The target is a bacterial DUF6985 domain-containing protein, possibly a single domain of it.

Target sequence: MKMNRKINDSIFGEMEYKFGWFKKEILNLWGNEYEVIIKALTYNENNITEAQRDSYLKLKNNINEISDKSLDFLKDYIVKNYKEKIERKEIFKLVFPKMILFKQNGDFGILCDTSLDEENGFVIIISPKYEVGIQDIFL

Starting nanobody, numbered sequentially along the chain: QVQLVESGGGLVRTGGSLRLSCAASGSIRRADAWKWYRQAPGLQREWIATITARGNTDYASSVEGRFTGSRENEETVYLYLNNLEPEDTAVYYCEVGSLLTMDSYWGQGTQVTVSS

Modelled complex:
């Protein structure tokens, strides 16, 4: 029935539909635990792609590397655009991971809230390449 | 608070056509997609169409080829209903939402009645 907005995907597991398929998951990023939304972007309720599944596995299998690299790129972005200097431990007070967004082609990034730009937030793009900016660059 | 208003419904004969519209009463920050649903009496709400901010469209198989969605501007979308059948009788709803905030807005619906 279309009013039941749940699926059990072979790779993502159980997901609900709210403007895309989503679930909540605790991830270790930057030495901290964050409850984030895992979201597979879709235009209809039945369209999770194999590329999205592959990218989710990539995230899970490489979480330590992604955590380290994403933090480095985030630090460089903040230094370049907002502050002359910042230590890694200070970043955790300013930037909060909220969602991992998987586009249908498998590109994905970490969407963050930040006090440095409350209006736009940040995205840390992981695929196709590491890049940090306001969230609009990825959407 | 932003309100969505659907309009354009009415009574039409089998084979007829209607144009539904969905208009926002104000600015919807970060709207990424507009969706159309319908709900016939006694049935669950059915997704029928999506129109994205980038102009892509997708349709349920039950309406593909007969219904066409289009985006007029940032605040208004249309759904063209063609070759209507009695089975298309329902209240039609639009939803607009943002992937970033998970916020969505719904209208109160517009009645479409298709007579034989």
């Amino acid at each position: 029935m279309k009013m039941n907005r749940k699926i059990n995907d072979s790779i993502f597991g159980e997901m609900e539909y709210k403007f895309g398929w989503f679930k909540k998951e605790i991830l270790n990023l930057w030495g901290n635990e964050y409850e984030v939304i895992i979201k597979a972007l879709t235009y209809n309720e039945n369209n999770i792609t194999e590329a999205q599944r592959d990218s989710y596995l990539k995230l899970k299998n490489n979480i330590n590397e992604i955590s380290d690299k994403s933090l480095d790129f985030l630090k460089d972005y903040i230094v370049k655009n907002y502050k002359e200097k910042i230590e890694r431990k200070e970043i955790f007070k300013l930037v909060f991971p909220k969602m991992i967004l998987f586009k249908q082609n498998g590109d994905f990034g970490i969407l963050c809230d930040t006090s440095l730009d409350e209006e736009n937030g940040f995205v840390i793009i992981i695929s196709p390449k590491y890049e940090v900016g306001i969230q609009d660059i990825f959407l | 608070q932003v309100q969505l208003v659907e309009s354009g419904g009415g009574l039409v004969r089998t084979g007829g056509s209607l144009r539904l519209s969905c208009a926002a009463s104000g600015s919807i920050r970060r709207a990424d997609a507009w969706k159309w649903y319908r709900q016939a009496p006694g049935l669950q709400r059915e997704w029928i169409a999506t129109i994205t901010a980038r102009g892509n469209t997708d349709y349920a198989s039950s309406v593909e080829g007969r219904f066409t969605g289009s985006r007029e501007n940032e605040e208004t979308v249309y759904l063209y209903l063609n070759n209507l059948e009695p089975e298309d009788t329902a209240v039609y709803y639009c939803e607009v939402g943002s992937l970033l905030t998970m916020d969505s807005y719904w209208g109160q619906g517009t009645q479409v009645t298709v007579s034989s």

All structures and binding effects here are computed predictions, not laboratory measurements.

Problem: The binder's Ala33, in CDR1, rests against the target's Phe19. What happens with Ala33 to Phe?

Solution: Predicted binding is essentially unchanged, so the starting design remains the baseline. The ring reaches the target's Tyr43 as well as Phe19, but the binder's Arg29 and Thr50 lose hydrogen bonds, and its Lys35 leaves Phe19. Gains and losses may cancel.

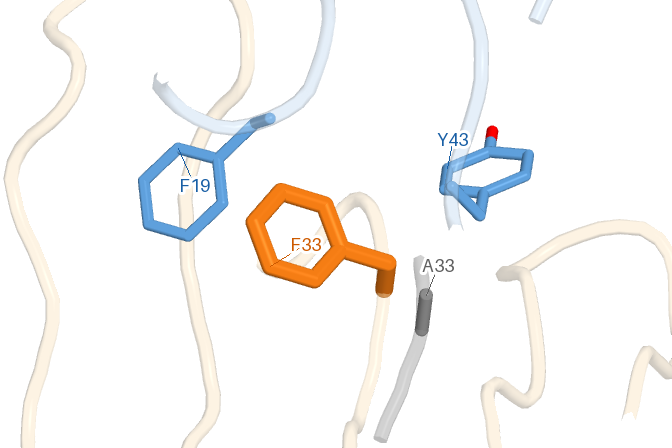
Ala33 to Phe beside the target's Phe19 and Tyr43, with the old side chain gray, the new one orange and target residues blue. Only one of the repeated predictions is pictured each time, with dashes for its possible hydrogen bonds; the text follows the consensus of the predictions, so the two can differ.

Problem: In CDR3, the binder's Glu95 also lies against the target's Phe19. How does Glu95 to Pro fare?

Solution: Predicted affinity holds about steady, and the baseline stays. Proline keeps the Phe19 contact, suggesting that it needs no negative charge. The CDR3 backbone gains hydrogen bonds to the target's Lys39, while the binder's Arg54 loses its bond to the target's Leu139.

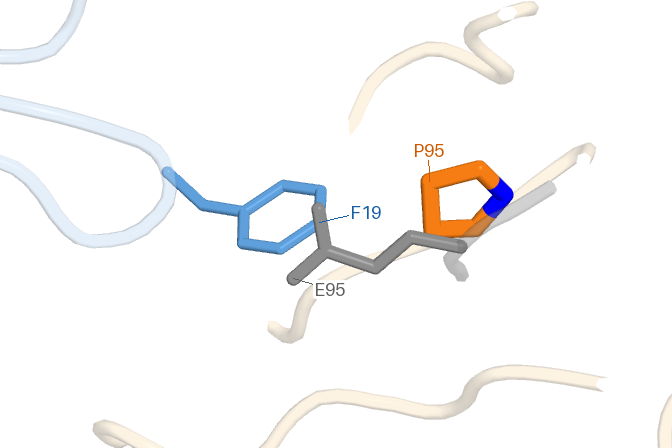
Glu95 to Pro next to the target's Phe19.

Problem: The binder's Leu100, in CDR3, nestles among the target's Leu111, Gln135 and Leu139. What does Leu100 to Asp do?

Solution: Predicted binding is weaker, and the substitution is dropped. No reliable pose emerges, so the new contacts are unknown. A likely explanation is that a short, charged side chain is costly to bury among leucines.

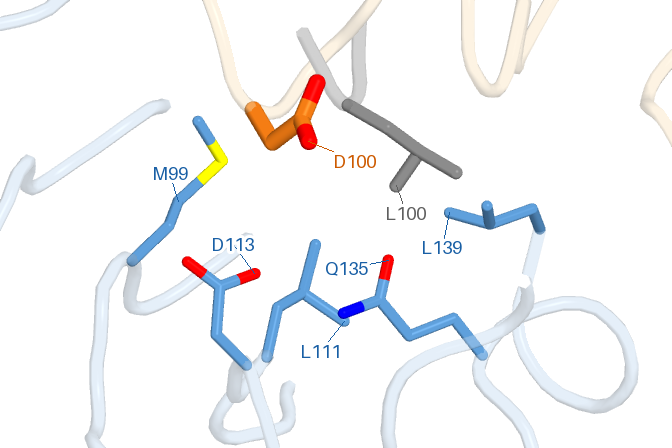
Leu100 to Asp near the target's Met99, Leu111, Asp113, Gln135 and Leu139.

Problem: Next door, the binder's Leu99 touches the target's Phe19 and Leu41. What follows from Leu99 to Phe?

Solution: This substitution is expected to enhance affinity, and the variant becomes the baseline. Phe99 keeps both partners, and its backbone hydrogen-bonds to the target's Lys39. The binder's Trp47 gains a bond to the target's Tyr43 backbone, though its Arg29 lets go of the target's Glu119. A broad ring probably covers this hydrophobic patch more fully.

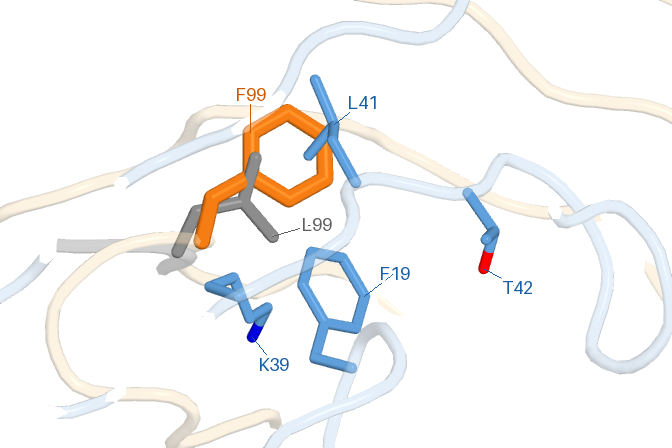
Leu99 to Phe with the target's Phe19, Lys39, Leu41 and Thr42.

Problem: The binder's Met102, in CDR3, lies against the target's Lys18, Phe22 and Lys39, while its Arg29 and Asp103 have no lasting contact. How do Arg29 to Tyr, Met102 to Gln and Asp103 to Glu act together?

Solution: Predicted affinity rises, and all three enter the baseline. Gln102 still meets Lys18 and Phe22 and now hydrogen-bonds to Lys39. Tyr29 only grazes the target's Glu119, Glu103 stays free, and the binder's Lys35 gains a bond to the target's Thr42 backbone. An amide plausibly suits a site lined with lysines, but no substitution can be credited alone.

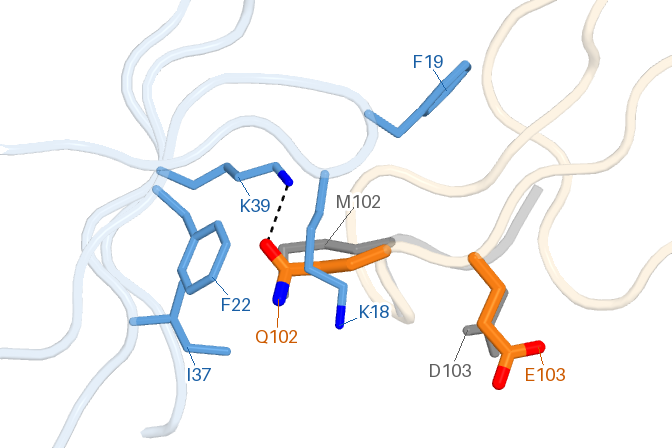
Met102 to Gln and Asp103 to Glu with the target's Lys18, Phe19, Phe22, Ile37 and Lys39.

Problem: In CDR2, the binder's Thr50 leans on the target's Tyr43 and hydrogen-bonds to its backbone. The binder's Arg54 bonds to the backbone of the target's Asp136 and Leu139. What comes of Thr50 to Ile with Arg54 to Tyr?

Solution: Predicted binding is about the same, and neither is kept. Both new side chains pack against the same partners without those hydrogen bonds. The binder's Asn56 reaches Tyr43 as its Trp47 withdraws. Added packing may offset the lost polar contacts.

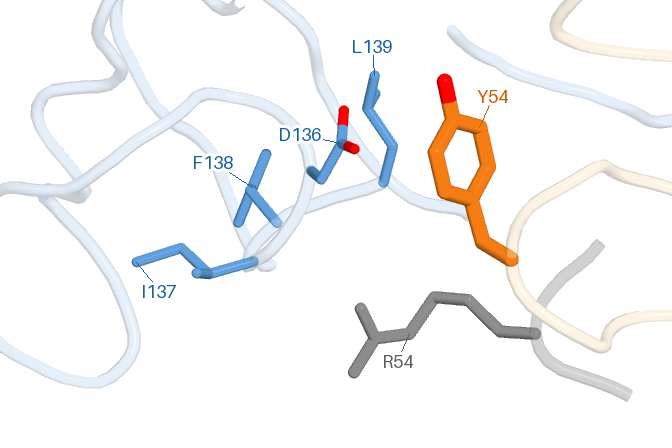
Arg54 to Tyr beside the target's Asp136, Ile137, Phe138 and Leu139.

Problem: The binder's Ile28, in CDR1, makes no steady contact, and its Asp58, in CDR2, now rests on the target's Tyr43. What is the effect of Ile28 to Lys with Asp58 to Tyr?

Solution: Predicted binding is stronger, making this variant the baseline. Lys28 stays clear of the target, and Tyr58 lies against Tyr43. An aromatic ring may be a better partner for that tyrosine than a carboxylate, although the two substitutions are not tested separately.

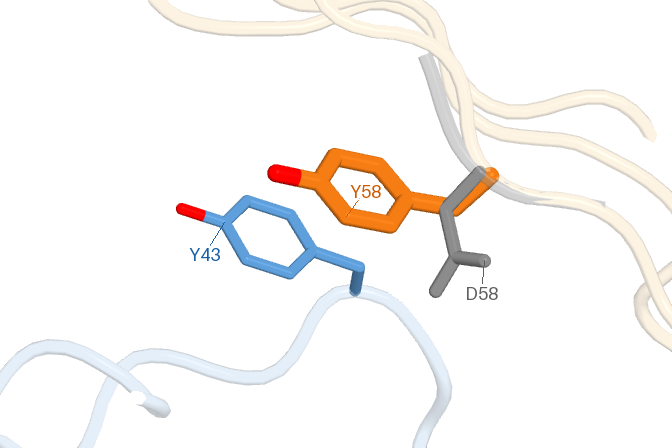
Asp58 to Tyr beside the target's Tyr43.

Problem: The binder's Ala53, in CDR2, has no regular partner. Its Gly97 brushes the target's Phe19, and its Leu100 contacts the target's Leu111 and Leu139. What happens with Ala53 to Pro, Gly97 to Val and Leu100 to Val?

Solution: Predicted affinity falls sharply, and the baseline stands. Pro53 meets the target's Asp136 and Leu139, and Val97 presses on Phe19, but Val100 only skims its surroundings. The pose shifts, breaking the binder's Arg30 salt bridge to Asp136 and its Lys35 bond to the target's Tyr17. Crowding at 97 or shorter reach at 100 could be responsible, and proline may contribute.

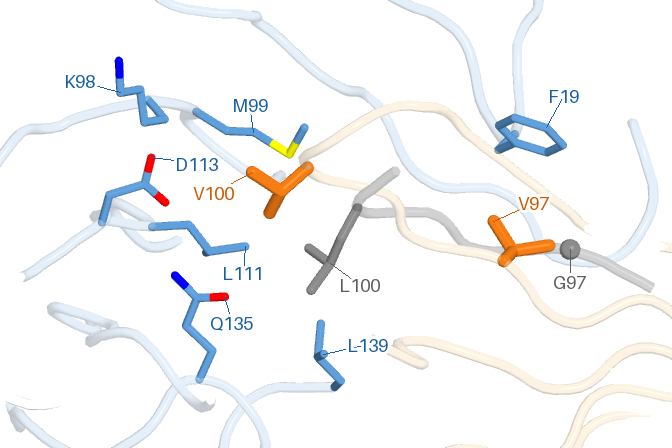
Leu100 to Val and Gly97 to Val with target residues including Phe19, Met99, Leu111, Gln135 and Leu139.

Problem: In the baseline, the binder's Phe99 spans the target's Phe19, Leu41 and Tyr43. How does Phe99 to Ile compare?

Solution: The change is expected to reduce affinity and is not adopted. Ile99 contacts the target's Lys39, Leu41 and Leu101, giving up both aromatic partners. Since phenylalanine also outdoes leucine here, the site seems to favor a flat ring over aliphatic side chains.

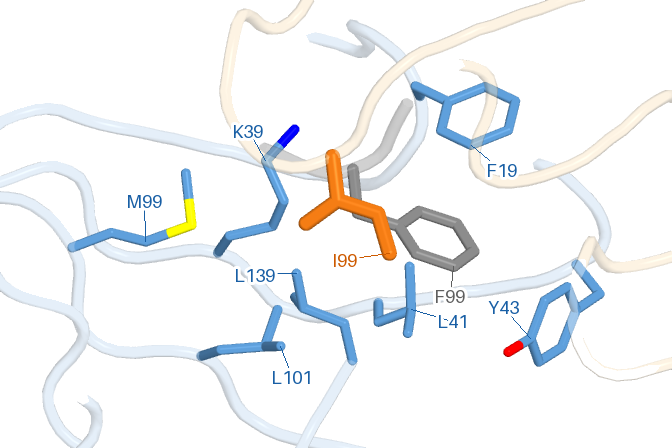
Phe99 to Ile among target residues including Phe19, Lys39, Leu41, Tyr43 and Leu101.

Problem: The binder's Ala33 still sits on the target's Phe19. What does Ala33 to Phe do in the current baseline?

Solution: This time predicted binding is much weaker, so alanine stays. Phe33 touches Phe19, but the pose moves and the binder's Lys35 loses its hold on the target's Tyr17, Phe19 and Thr42. The starting design tolerates this ring, so the substitutions made since, perhaps Phe99 on the same patch, may leave it too little room.

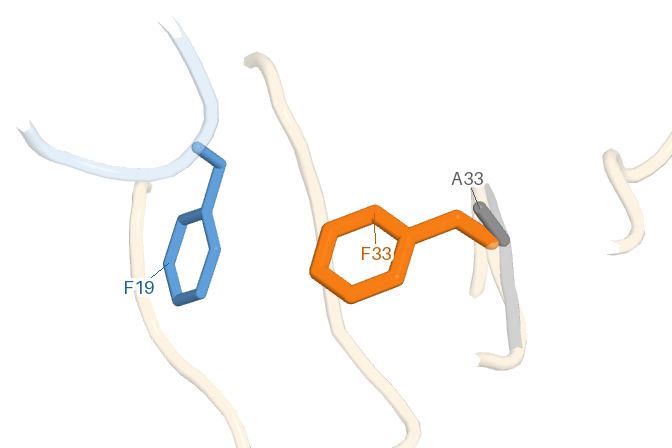
Ala33 to Phe by the target's Phe19, with the old binder laid onto the new pose.

Problem: The binder's Asp32, in CDR1, makes only glancing contact with the target's Leu139. What results from Asp32 to Asn?

Solution: Predicted affinity drops steeply, and aspartate is retained. Asn32 has no steady target contact, and the contacts do not explain so large a loss. Aspartate may help shape the loop, but that is conjecture.

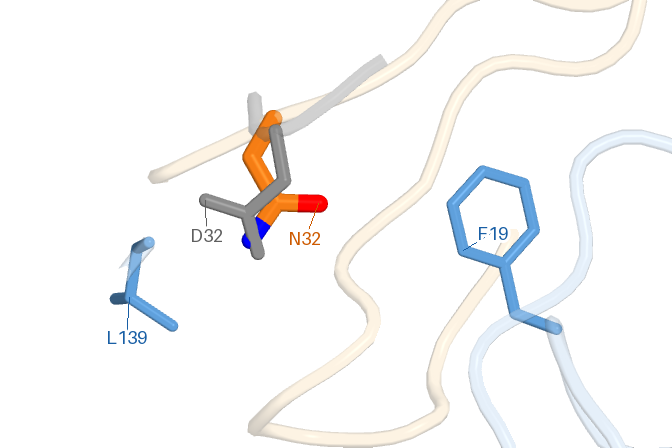
Asp32 to Asn with the target's Phe19 and Leu139.

Problem: The binder's Arg30, in CDR1, forms a salt bridge with the target's Asp136. What about Arg30 to Ser?

Solution: Predicted binding is effectively unchanged, as is the baseline. Ser30 makes no lasting contact, so the bridge appears dispensable. Charge pairs exposed to water often contribute little, which may be the case here.

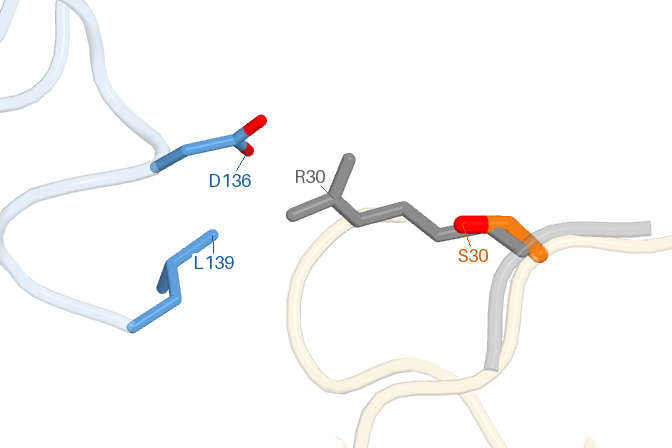
Arg30 to Ser near the target's Asp136 and Leu139.

Problem: The binder's Thr52, in CDR2, sits against the target's Tyr43. How does Thr52 to Tyr turn out?

Solution: Predicted affinity stays level, and threonine remains. Tyr52 keeps the Tyr43 contact, while the binder's Arg54 loses its bond to the target's Leu139 backbone. With several binder residues already around Tyr43, another ring may have little to add.

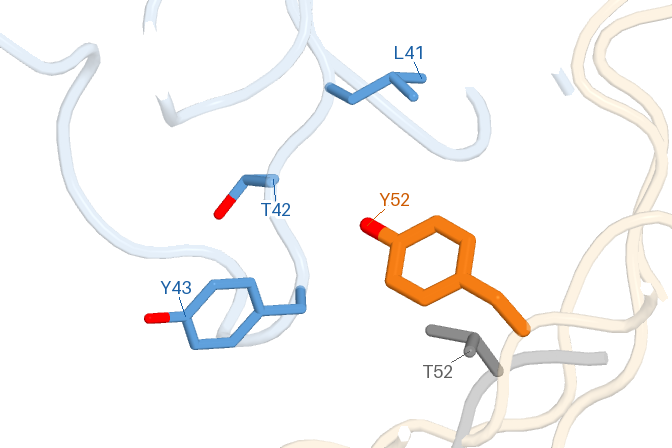
Thr52 to Tyr with the target's Leu41, Thr42 and Tyr43.

Problem: The binder's Ala33 contacts the target's Phe19, and its Ala53 has no steady partner. What follows when Ala33 to Phe joins Ala53 to Pro?

Solution: Predicted binding is greatly reduced, and both are discarded. Phe33 stays on Phe19, Pro53 reaches the target's Leu139, and the binder's Lys28 pairs with the target's Glu119. However, the binder's Lys35 and Glu95 lose Phe19. Phe33 alone causes a large predicted loss in this baseline, so it could account for the result.

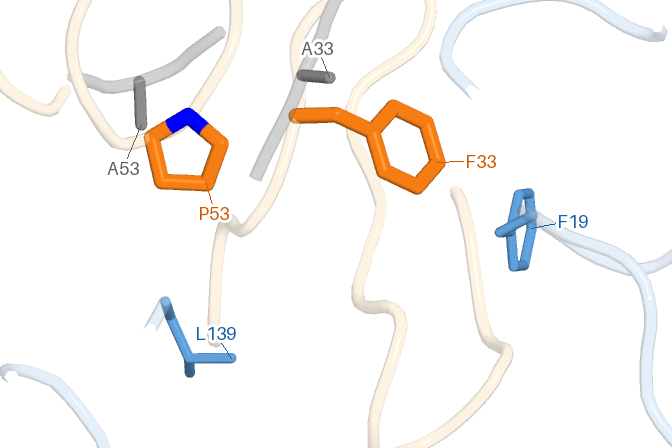
Ala33 to Phe and Ala53 to Pro with the target's Phe19 and Leu139.

Problem: The binder's Tyr58 lies on the target's Tyr43. What does Tyr58 to Trp bring?

Solution: There is no clear change in predicted affinity, so tyrosine stays. Trp58 meets the same partner, suggesting that either aromatic side chain serves and extra size adds little.

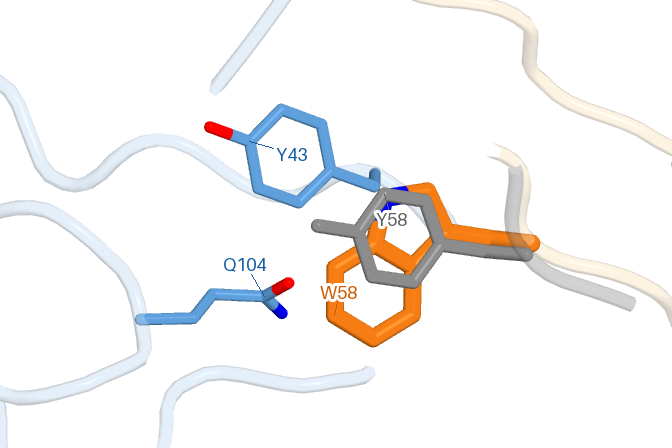
Tyr58 to Trp with the target's Tyr43 and Gln104.

Problem: In CDR3, the binder's Gly97 lightly touches the target's Phe19, its Phe99 covers the target's Phe19, Leu41 and Tyr43, and its Thr101 is free. How do Gly97 to Val, Phe99 to Ile and Thr101 to Arg combine?

Solution: Predicted binding is far weaker, and none is carried forward. Val97 meets Phe19, Ile99 moves to the target's Lys39 and Met99, and Arg101 finds no steady partner. The pose changes, pulling the binder's Ala33 and Lys35 off Phe19. Ile99 is already unfavorable alone. Both Val97 variants shift the pose, hinting at crowding without isolating it.

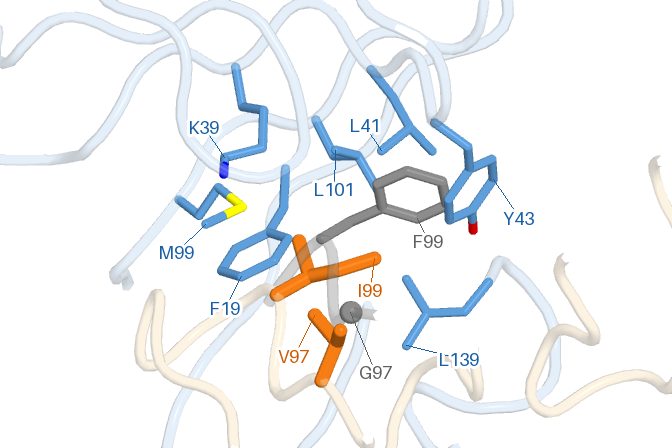
Phe99 to Ile and Gly97 to Val with target residues including Phe19, Lys39, Leu41, Tyr43 and Met99.

Problem: The binder's Ser98, in CDR3, just grazes the target's Phe19. What happens with Ser98 to Leu?

Solution: The substitution is expected to reduce affinity greatly, and serine stays. Leu98 makes no steady target contact, and the binder's Leu100 loses the target's Leu139. The larger side chain may disturb the loop, though the contacts explain this only in part.

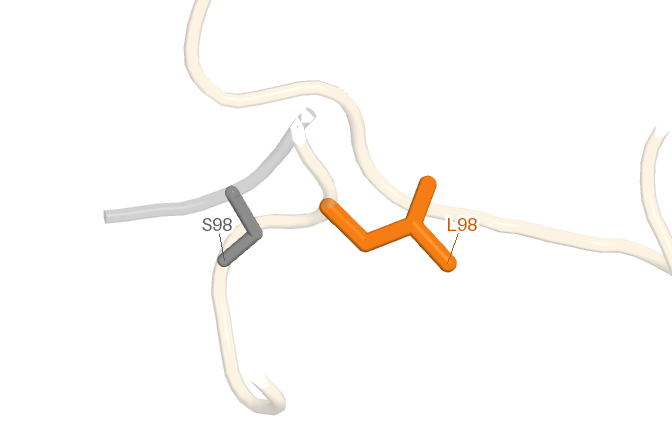
Ser98 to Leu, with the old binder laid onto the new pose and no target residue close enough to draw.

The best design overall carries Ile28 to Lys, Arg29 to Tyr, Asp58 to Tyr, Leu99 to Phe, Met102 to Gln and Asp103 to Glu. Its predicted binding is far stronger than the starting design's, and its interface is modelled with moderate confidence.

Final sequence: QVQLVESGGGLVRTGGSLRLSCAASGSKYRADAWKWYRQAPGLQREWIATITARGNTYYASSVEGRFTGSRENEETVYLYLNNLEPEDTAVYYCEVGSFLTQESYWGQGTQVTVSS

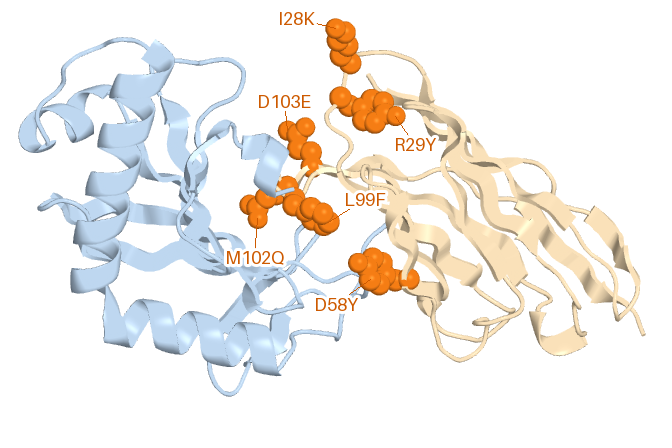
The final complex, with the target pale blue, the binder pale orange and side chains that differ from the start as orange spheres.

The predictions favor a binder that covers the target's Phe19, Leu41 and Tyr43 with phenylalanine at position 99 and reaches the target's Leu111 and Leu139 with leucine at 100. They also support an aromatic residue at 58 against Tyr43 and glutamine at 102 by the target's Lys39, though both arrive alongside other substitutions. The binder's Lys35 looks worth preserving, since several large predicted losses disrupt its contacts with the target's Tyr17, Phe19 or Thr42.

Binder positions 30, 50, 52, 54 and 95 accept the changes tried without predicted gain. The predictions argue against aspartate at 100, isoleucine at 99 and, in the improved design, phenylalanine at 33. They also favor keeping the binder's Asp32 and Ser98, and more tentatively Gly97, even though these hardly touch the target.